The nanobody covered a patch of the large ribosomal subunit protein bL12 where a helix runs through a short loop into a strand. The patch combined hydrophobic side chains, exposed backbone and scattered charges. All structures and outcomes described here were computed rather than measured, so each effect on binding is a prediction.

Target sequence: MSVLDLHELVKTLEKKFGVSAAAVAAAPAAGAGVGEAAEEKSLFTVELSSAGEQKIAIIKVVKEILGLGLKEAKDLVDAAPSVIKKDVKKEEAEELKKKIETAGGKVTLK

Starting nanobody: QVQLQESGGGLVQAGGSLRLSCAASGSLSNDNTMGWYRQAPGKEREFVATISSDGDTKYADSVKGRFTISRDNAKNTVYLQMNSLKPEDTAVYYCAVKLLIPGRGGYAKAYWGQGTQVTVSS

Backbone model:
Amino acid sequence: MSVLDLHELVKTLEKKFGVSAAAVAAAPAAGAGVGEAAEEKSLFTVELSSAGEQKIAIIKVVKEILGLGLKEAKDLVDAAPSVIKKDVKKEEAEELKKKIETAGGKVTLK
Amino acid sequence: QVQLQESGGGLVQAGGSLRLSCAASGSLSNDNTMGWYRQAPGKEREFVATISSDGDTKYADSVKGRFTISRDNAKNTVYLQMNSLKPEDTAVYYCAVKLLIPGRGGYAKAYWGQGTQVTVSS
């Protein structure tokens, strides 16, 4: 278990605790069972789902964003669908997605 | 460093079956995805199937129901059972493994095998 896993749990509790602290004094026990809601993740996995028709452009973008050599970037793009980065904060994940999709690829955030 | 060795390719008549194997050696992370890709003459390499270390599978639409990917984690080996083969399945089949590289956020590195020829005659 990493520091990031604990941070994610704390964020989930703070979101629900802000509501649940006021309501838990009077609310049913269902509100106290804080499960990890899939809707509000703090860390994401960035998957290149498809390189699209402009593979060379995607290779260049992946090379730049990951700091890879050309061969390493090509090998990864050729292996799509592939996870290109894991445990990425939402803001960075959306930025990576935007860069790749602007170049013609498809990205799934998990 | 990871090295991949494919085997099991060959010539088979349409409707027949082949089983491809790919053994990975070297330092594999526990969190990896192995898969198969193919390249027919004059065409781009295309995705066939992947399987994660947790057993999650994905298939290209063109092979669903005919091909089955599996893995033996103890041997770091991935298999592709190819049934009901068609001439359109003729290609060089490549094995790949994708590993997460530890570090800031972690990112993947892919390793490729040399390929094995599958030829399906009508």

Residues were numbered sequentially along each chain, with no antibody scheme. The nanobody's framework residues Tyr37 and Trp112 hydrogen-bonded to the target's backbone at Ala79 and Asp75, respectively, while its Phe47 rested on the target's Pro81. Its CDR3 loop lay across the helix and strand, and CDR1 and CDR2 supplied salt bridges. Every mutation was made in the nanobody, and each mutant was compared with the baseline, the best design up to that point.

## Mutant 1: positions 31, 107 and 110

Asp31 to Leu, Tyr107 to Trp and Ala110 to Asp were together predicted to be very harmful. In CDR1, Asp31 had formed a salt bridge with the target's Lys86. In CDR3, Tyr107 had packed against the target's Leu66 and Leu68, and Ala110 against its Asp75 and Leu76. No reliable complex emerged, perhaps because one charge pair was removed and a new acid placed beside Asp75.

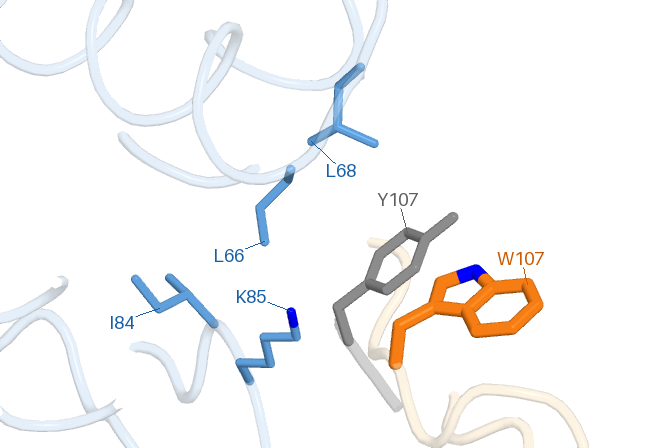
Tyr107 to Trp on the baseline pose near Leu66 and Leu68, with the old side chain gray, the new one orange and target residues blue. Only one of the repeated predictions is pictured each time, with dashes for its possible hydrogen bonds; the description keeps to bonds found in a majority of the models.

## Mutant 2: positions 31, 98 and 108

Predicted affinity decreased sharply with Asp31 to Asn, Lys98 to Asp and Ala108 to Ser. Lys98, in CDR3, had hydrogen-bonded to the target's backbone at Ala79 and Pro81, whereas Ala108 only grazed the target. Aspartate cannot donate such bonds, which may explain why the mutant could not be docked with confidence.

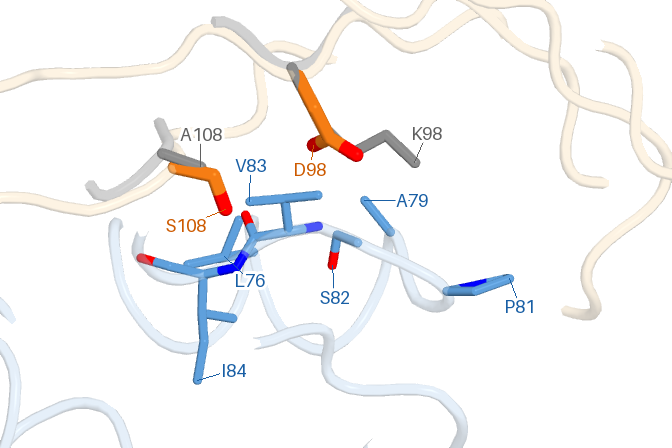
Lys98 to Asp and Ala108 to Ser on the baseline pose, near the target's Ala79, Pro81 and Val83.

## Mutant 3: positions 98, 106 and 110

A mutant carrying Lys98 to Thr, Gly106 to Glu and Ala110 to Lys was predicted to bind far more weakly. Its placement was uncertain. Threonine was probably too short to replace the lysine's hydrogen bonds, and glutamate may have disturbed the backbone bond between Gly106 and the target's Lys86.

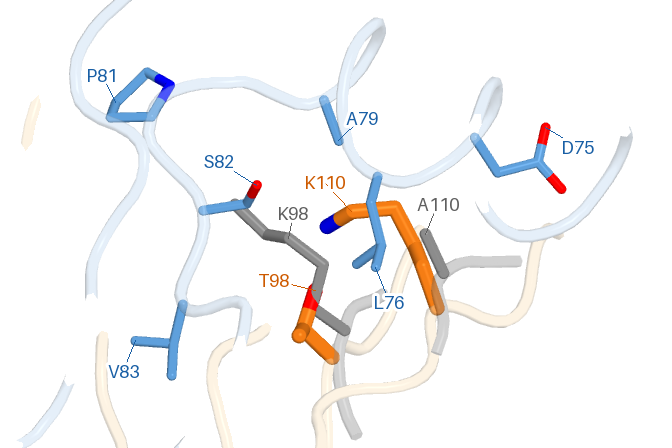
Ala110 to Lys and Lys98 to Thr beside the target's Asp75, Leu76, Ala79 and Pro81.

## Mutant 4: positions 107, 108 and 110

Tyr107 to Glu, Ala108 to Gly and Ala110 to Gly were expected to reduce affinity greatly. No dependable pose was found. A charge in place of the aromatic ring would suit the target's leucines poorly, and the glycines would remove packing surface and loosen CDR3.

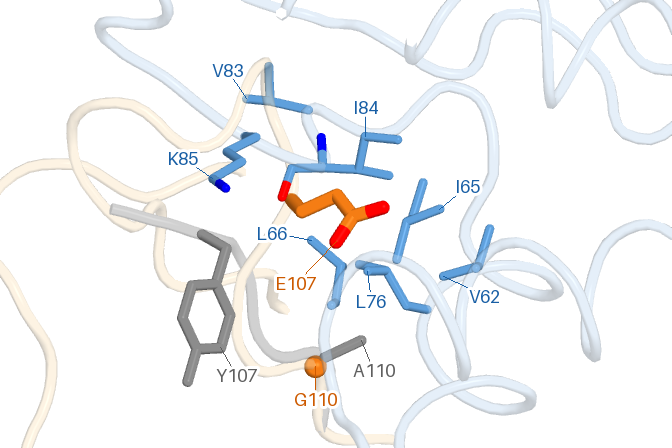
Tyr107 to Glu and Ala110 to Gly on the baseline pose, near the target's Leu66 and Leu76.

## Mutant 5: positions 105, 108 and 110

The combination of Gly105 to Ser, Ala108 to Tyr and Ala110 to Leu was inferior by the score. Gly105 had only brushed the target's Lys85 and Lys86. All three side chains grew, so crowding was a plausible cause, but the modelled complex was too uncertain to show it.

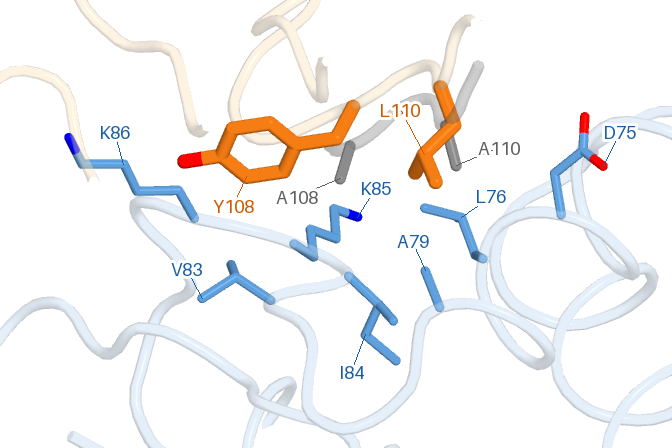
Ala108 to Tyr and Ala110 to Leu near the target's Asp75, Leu76 and Ile84.

## Mutant 6: positions 58, 104 and 108

With Lys58 to Asn, Arg104 to Ile and Ala108 to Leu, predicted affinity decreased steeply. Lys58, in CDR2, had formed a salt bridge with the target's Glu47 while lying near the like charge of the target's Lys110. Arg104 had no lasting contact. Without a credible pose, removal of the bridge could not be separated from the added hydrophobic bulk in CDR3.

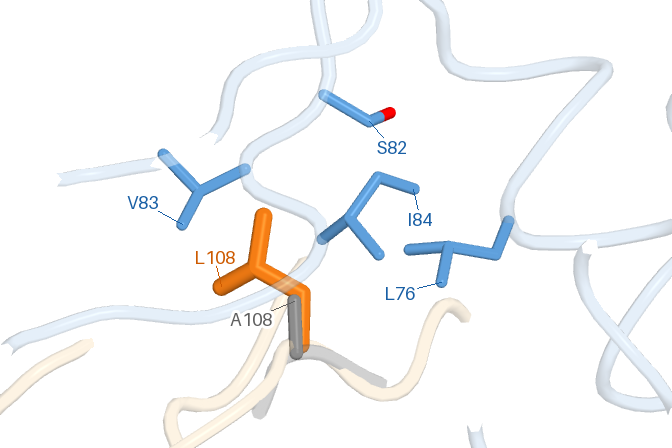
Ala108 to Leu beside the target's Leu76, Val83 and Ile84.

## Mutant 7: positions 104, 109 and 110

Arg104 to Pro, Lys109 to Leu and Ala110 to Gly were predicted to be strongly harmful, and the binding mode became unclear. Lys109 had lightly touched the target's Glu72, a poor partner for leucine. Proline and glycine could also have reshaped the loop.

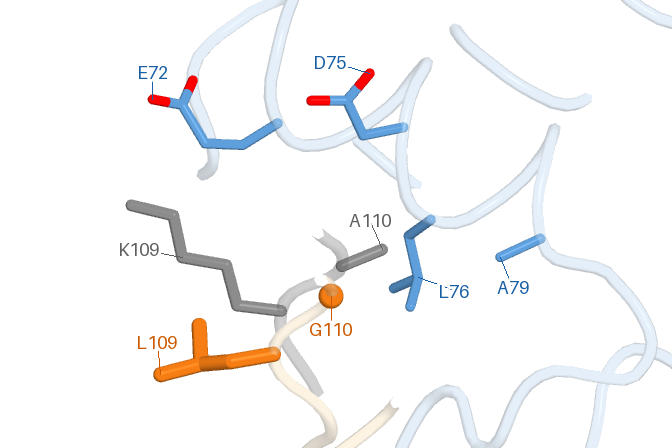
Ala110 to Gly and Lys109 to Leu near the target's Glu72, Asp75 and Leu76.

## Mutant 8: positions 58, 104 and 109

Lys58 to Arg, Arg104 to Gly and Lys109 to Arg were expected to enhance affinity. Arg58 kept the salt bridge to the target's Glu47 and added packing on Pro81, while Arg109 settled against the target's Glu72. Gly104 made no steady contact, but Ala108 now packed on the target's Leu76 and Ile84. Arginine's broad, flat end may have added surface while preserving charge, although no mutation was tested alone. All three were carried into the new baseline.

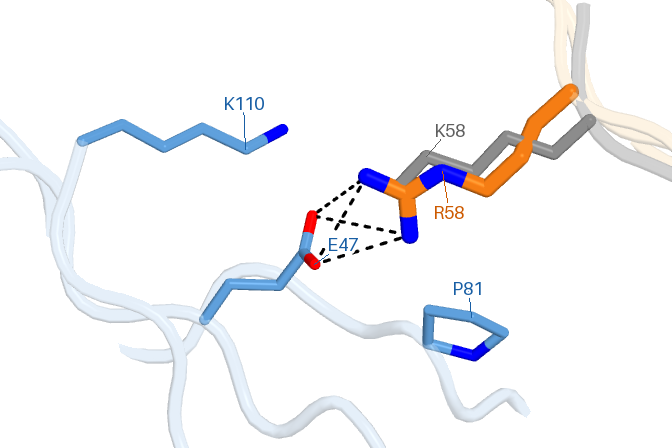
Lys58 to Arg beside the target's Glu47, Pro81 and Lys110.

## Mutant 9: positions 28, 58 and 109

Leu28 to Ile, Arg58 to Lys and Arg109 to Lys gave a mutant predicted to bind more weakly. Residue 28, in CDR1, stayed clear of the target. The Glu47 bridge survived, but the lysines lost the arginines' packing on the target's Pro81 and Glu72. Leu100 also lost its contact with the target's Lys86, and Ala108 with Leu76. Positive charge alone thus seemed not to reproduce the arginines' effect.

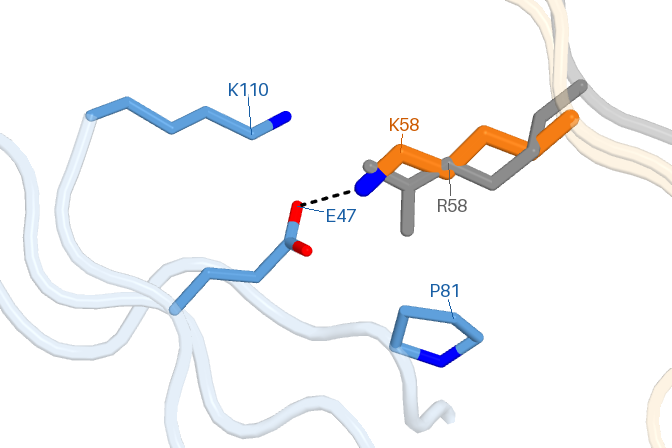
Arg58 to Lys near the target's Glu47, Pro81 and Lys110.

## Mutant 10: positions 58, 99 and 109

A large decrease in predicted affinity followed Arg58 to Lys, Leu99 to Pro and Arg109 to Ala. Packing on the target's Pro81 and Glu72 again disappeared at the mutated sites, and Ala108 left Leu76 and Ile84. Residue 99 had no steady contact in either form, but proline may have distorted the backbone next to Lys98, which stopped packing on the target's Ser82.

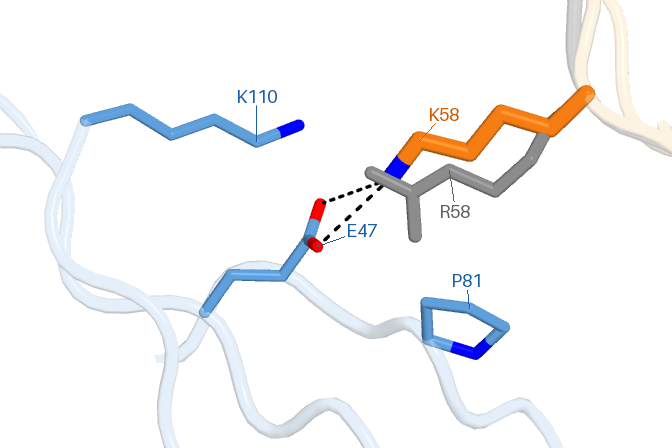
Arg58 to Lys with the target's Glu47, Pro81 and Lys110.

## Mutant 11: positions 31, 58 and 110

Asp31 to Trp, Arg58 to Val and Ala110 to Ile proved far inferior by the score. No convincing complex was obtained. The mutations removed the partners of the target's Lys86 and Glu47, and branched isoleucine may have fitted the helix less well than alanine.

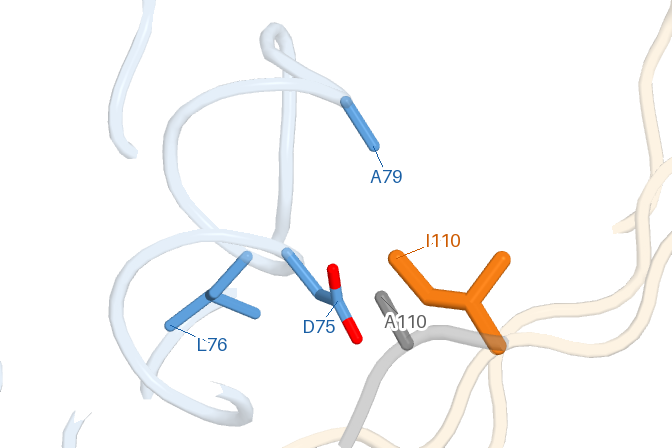
Ala110 to Ile beside the target's Asp75, Leu76 and Ala79.

## Mutant 12: positions 98, 106 and 110

Much weaker binding was predicted for Lys98 to Ala, Gly106 to Arg and Ala110 to Trp. The pose was unresolved. Alanine lacked the amine that had bonded to the target's backbone, while bulky side chains replaced small residues beside the target's Lys85 and Asp75.

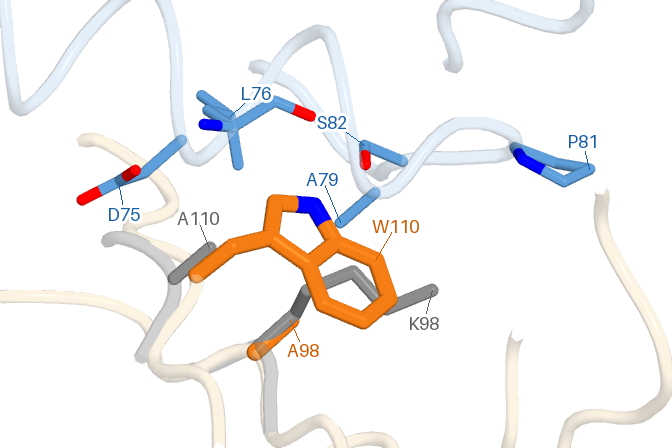
Ala110 to Trp and Lys98 to Ala on the baseline pose, near the target's Asp75, Ala79 and Pro81.

## Mutant 13: positions 58, 98 and 109

Arg58 to Asn, Lys98 to Tyr and Arg109 to Tyr were expected to reduce affinity severely, and the nanobody found no well-defined position. The positive groups facing the target's Glu47, Glu72 and loop backbone were all removed. Ala110 was untouched, so preserving it was evidently insufficient.

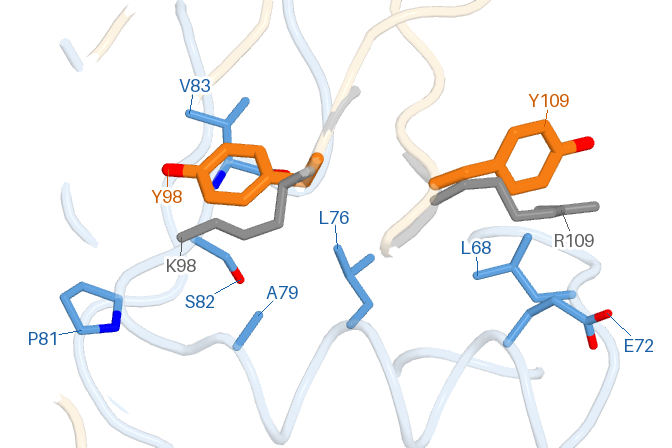
Lys98 to Tyr and Arg109 to Tyr near the target's Glu72, Ala79 and Pro81.

## Mutant 14: positions 58, 108 and 109

Arg58 to Glu, Ala108 to Gln and Arg109 to Lys were together predicted to be harmless, scoring about level with the baseline. Glu58 faced the like charge of the target's Glu47, Lys109 left Glu72, and Asp31 lost its bridge to Lys86. Gln108, however, packed on the target's Val83 and hydrogen-bonded to its backbone through both main chain and side chain. Tyr107 also gained packing on the target's Leu76 and Ile84. These gains may have offset the losses, but the mutations were not retained.

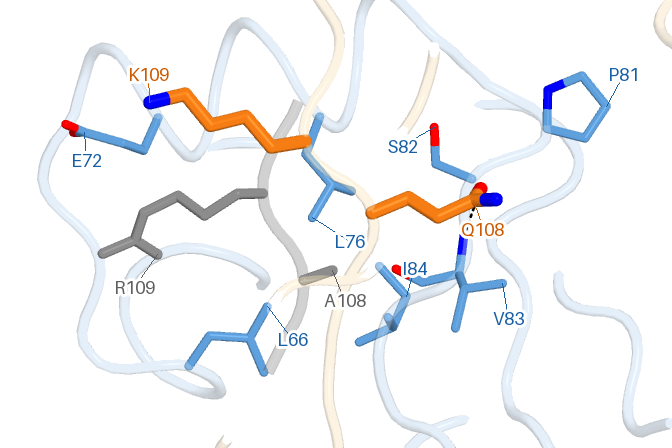
Ala108 to Gln and Arg109 to Lys near the target's Glu72, Val83 and Ile84.

## Mutant 15: positions 99, 102 and 109

Predicted affinity decreased markedly after Leu99 to Asp, Pro102 to Arg and Arg109 to Ala. Only Arg109 had been in steady contact with the target, at Glu72, so the contacts did little to explain the lack of a trustworthy pose. Leu99 and Pro102 may have supported the shape of CDR3.

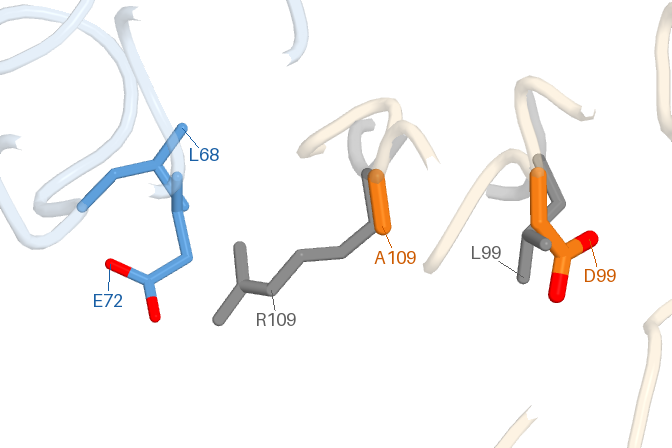
Arg109 to Ala and Leu99 to Asp on the baseline pose, with the target's Leu68 and Glu72.

## Mutant 16: positions 31, 100 and 110

The set of Asp31 to Asn, Leu100 to Pro and Ala110 to Arg was predicted to be highly harmful. Asp31 and Leu100 had both engaged the target's Lys86, by charge and by packing. Arginine might have paired with the target's Asp75, but no stable arrangement appeared, possibly for lack of room.

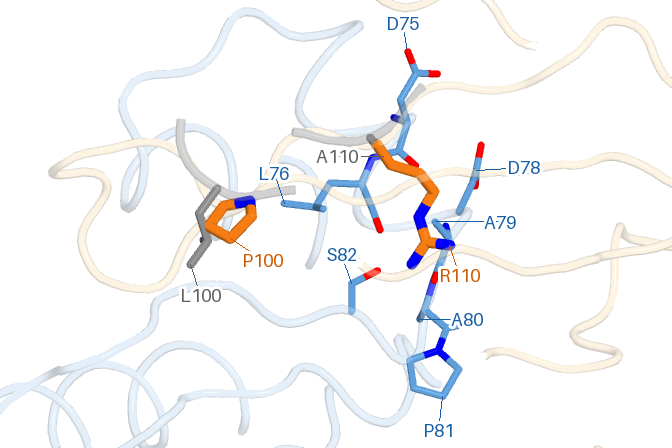
Ala110 to Arg and Leu100 to Pro on the baseline pose, near the target's Asp75, Ala79 and Ser82.

## Mutant 17: positions 31, 107 and 110

Asp31 to Tyr, Tyr107 to His and Ala110 to Tyr were predicted to make the nanobody bind much more weakly. Its orientation was left in doubt. The acid facing the target's Lys86 was gone, histidine offered Leu66 a more polar ring, and Tyr110 probably crowded the helix.

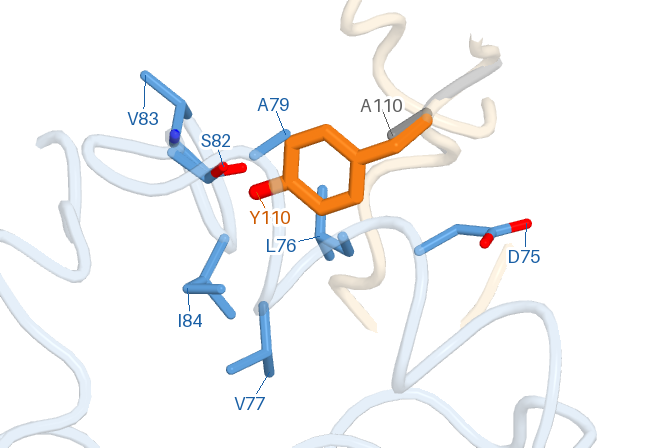
Ala110 to Tyr beside the target's Asp75, Leu76 and Ala79.

## Mutant 18: positions 28, 103 and 108

With Leu28 to Ile, Gly103 to Arg and Ala108 to Gln, predicted affinity increased greatly. Neither Ile28 nor Arg103 made steady contact. Gln108 exchanged alanine's packing on the target's Leu76 and Ile84 for the Val83 packing and hydrogen bonds seen in mutant 14, this time with both arginines preserved. Gly106 regained its backbone bond to the target's Lys86, although Lys98 lost Ser82 and Ala110 lost Leu76. Closer pairing with the strand was the likeliest explanation, but glutamine's share was not isolated. All three mutations entered the baseline.

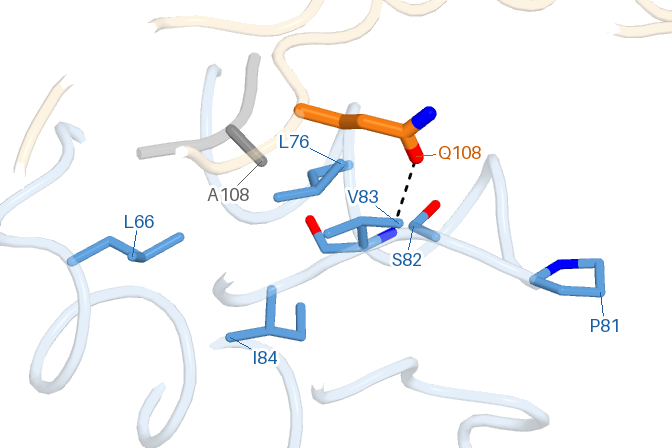
Ala108 to Gln beside the target's Ser82, Val83 and Ile84.

## Mutant 19: positions 58, 100 and 105

Arg58 to Tyr, Leu100 to Phe and Gly105 to Ser were expected to reduce affinity. Phe100 still packed on the target's Lys86, and Ser105 only skimmed the residues around it. Tyr58 lost both the Glu47 bridge and the Pro81 packing, the most visible candidate for the decline.

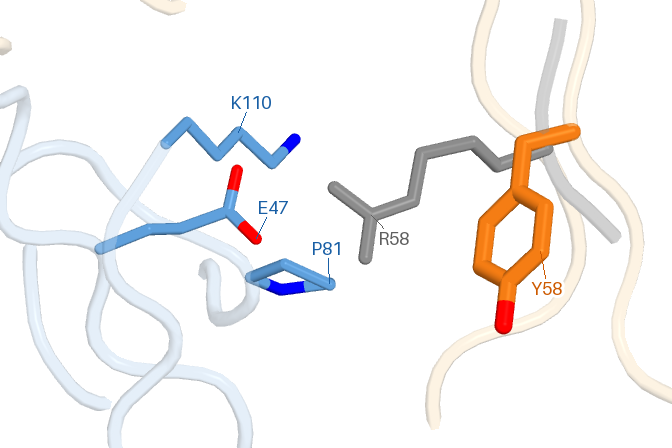
Arg58 to Tyr near the target's Glu47, Pro81 and Lys110.

## The final design and the target's preferences

Mutant 18 was the best design overall and was predicted to bind far more tightly than the starting nanobody. It carried Ile28, Arg58, Arg103, Gly104, Gln108 and Arg109. Its confidently modelled interface also included a salt bridge from the framework's Glu44 to the target's Lys55.

Final nanobody: QVQLQESGGGLVQAGGSLRLSCAASGSISNDNTMGWYRQAPGKEREFVATISSDGDTRYADSVKGRFTISRDNAKNTVYLQMNSLKPEDTAVYYCAVKLLIPRGGGYQRAYWGQGTQVTVSS

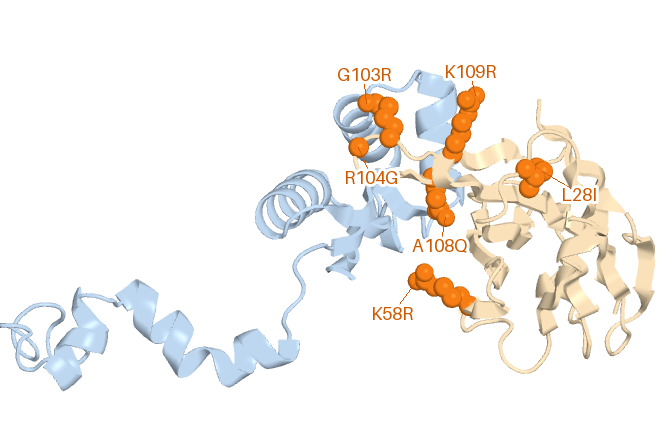
The final complex, with the target pale blue, the nanobody pale orange and side chains that differ from the start as orange spheres.

The predictions favored a binder that satisfied the target's exposed backbone: Trp112 at Asp75, Tyr37 at Ala79, Lys98 at Ala79 and Pro81, Gln108 at Val83, and Gly106 at Lys86. Around these bonds, they favored hydrophobic packing by Phe47 on the target's Pro81, Tyr107 on its Leu66, Leu68 and Ile84, and Leu100 on its Lys86. Arginine was preferred at position 58, opposite the target's Glu47, and more tentatively at 109, although mutant 14 suggested that their loss could be offset.

The changes to avoid were replacing the long, positive Lys98, replacing the small Ala110, and putting proline at position 99 or 100. Every such mutant was predicted to be harmful, as were those altering Asp31 or Tyr107. Because mutations always came in groups, and those at 31 and 107 always accompanied a change at 98 or 110, these preferences remained inferences about individual positions.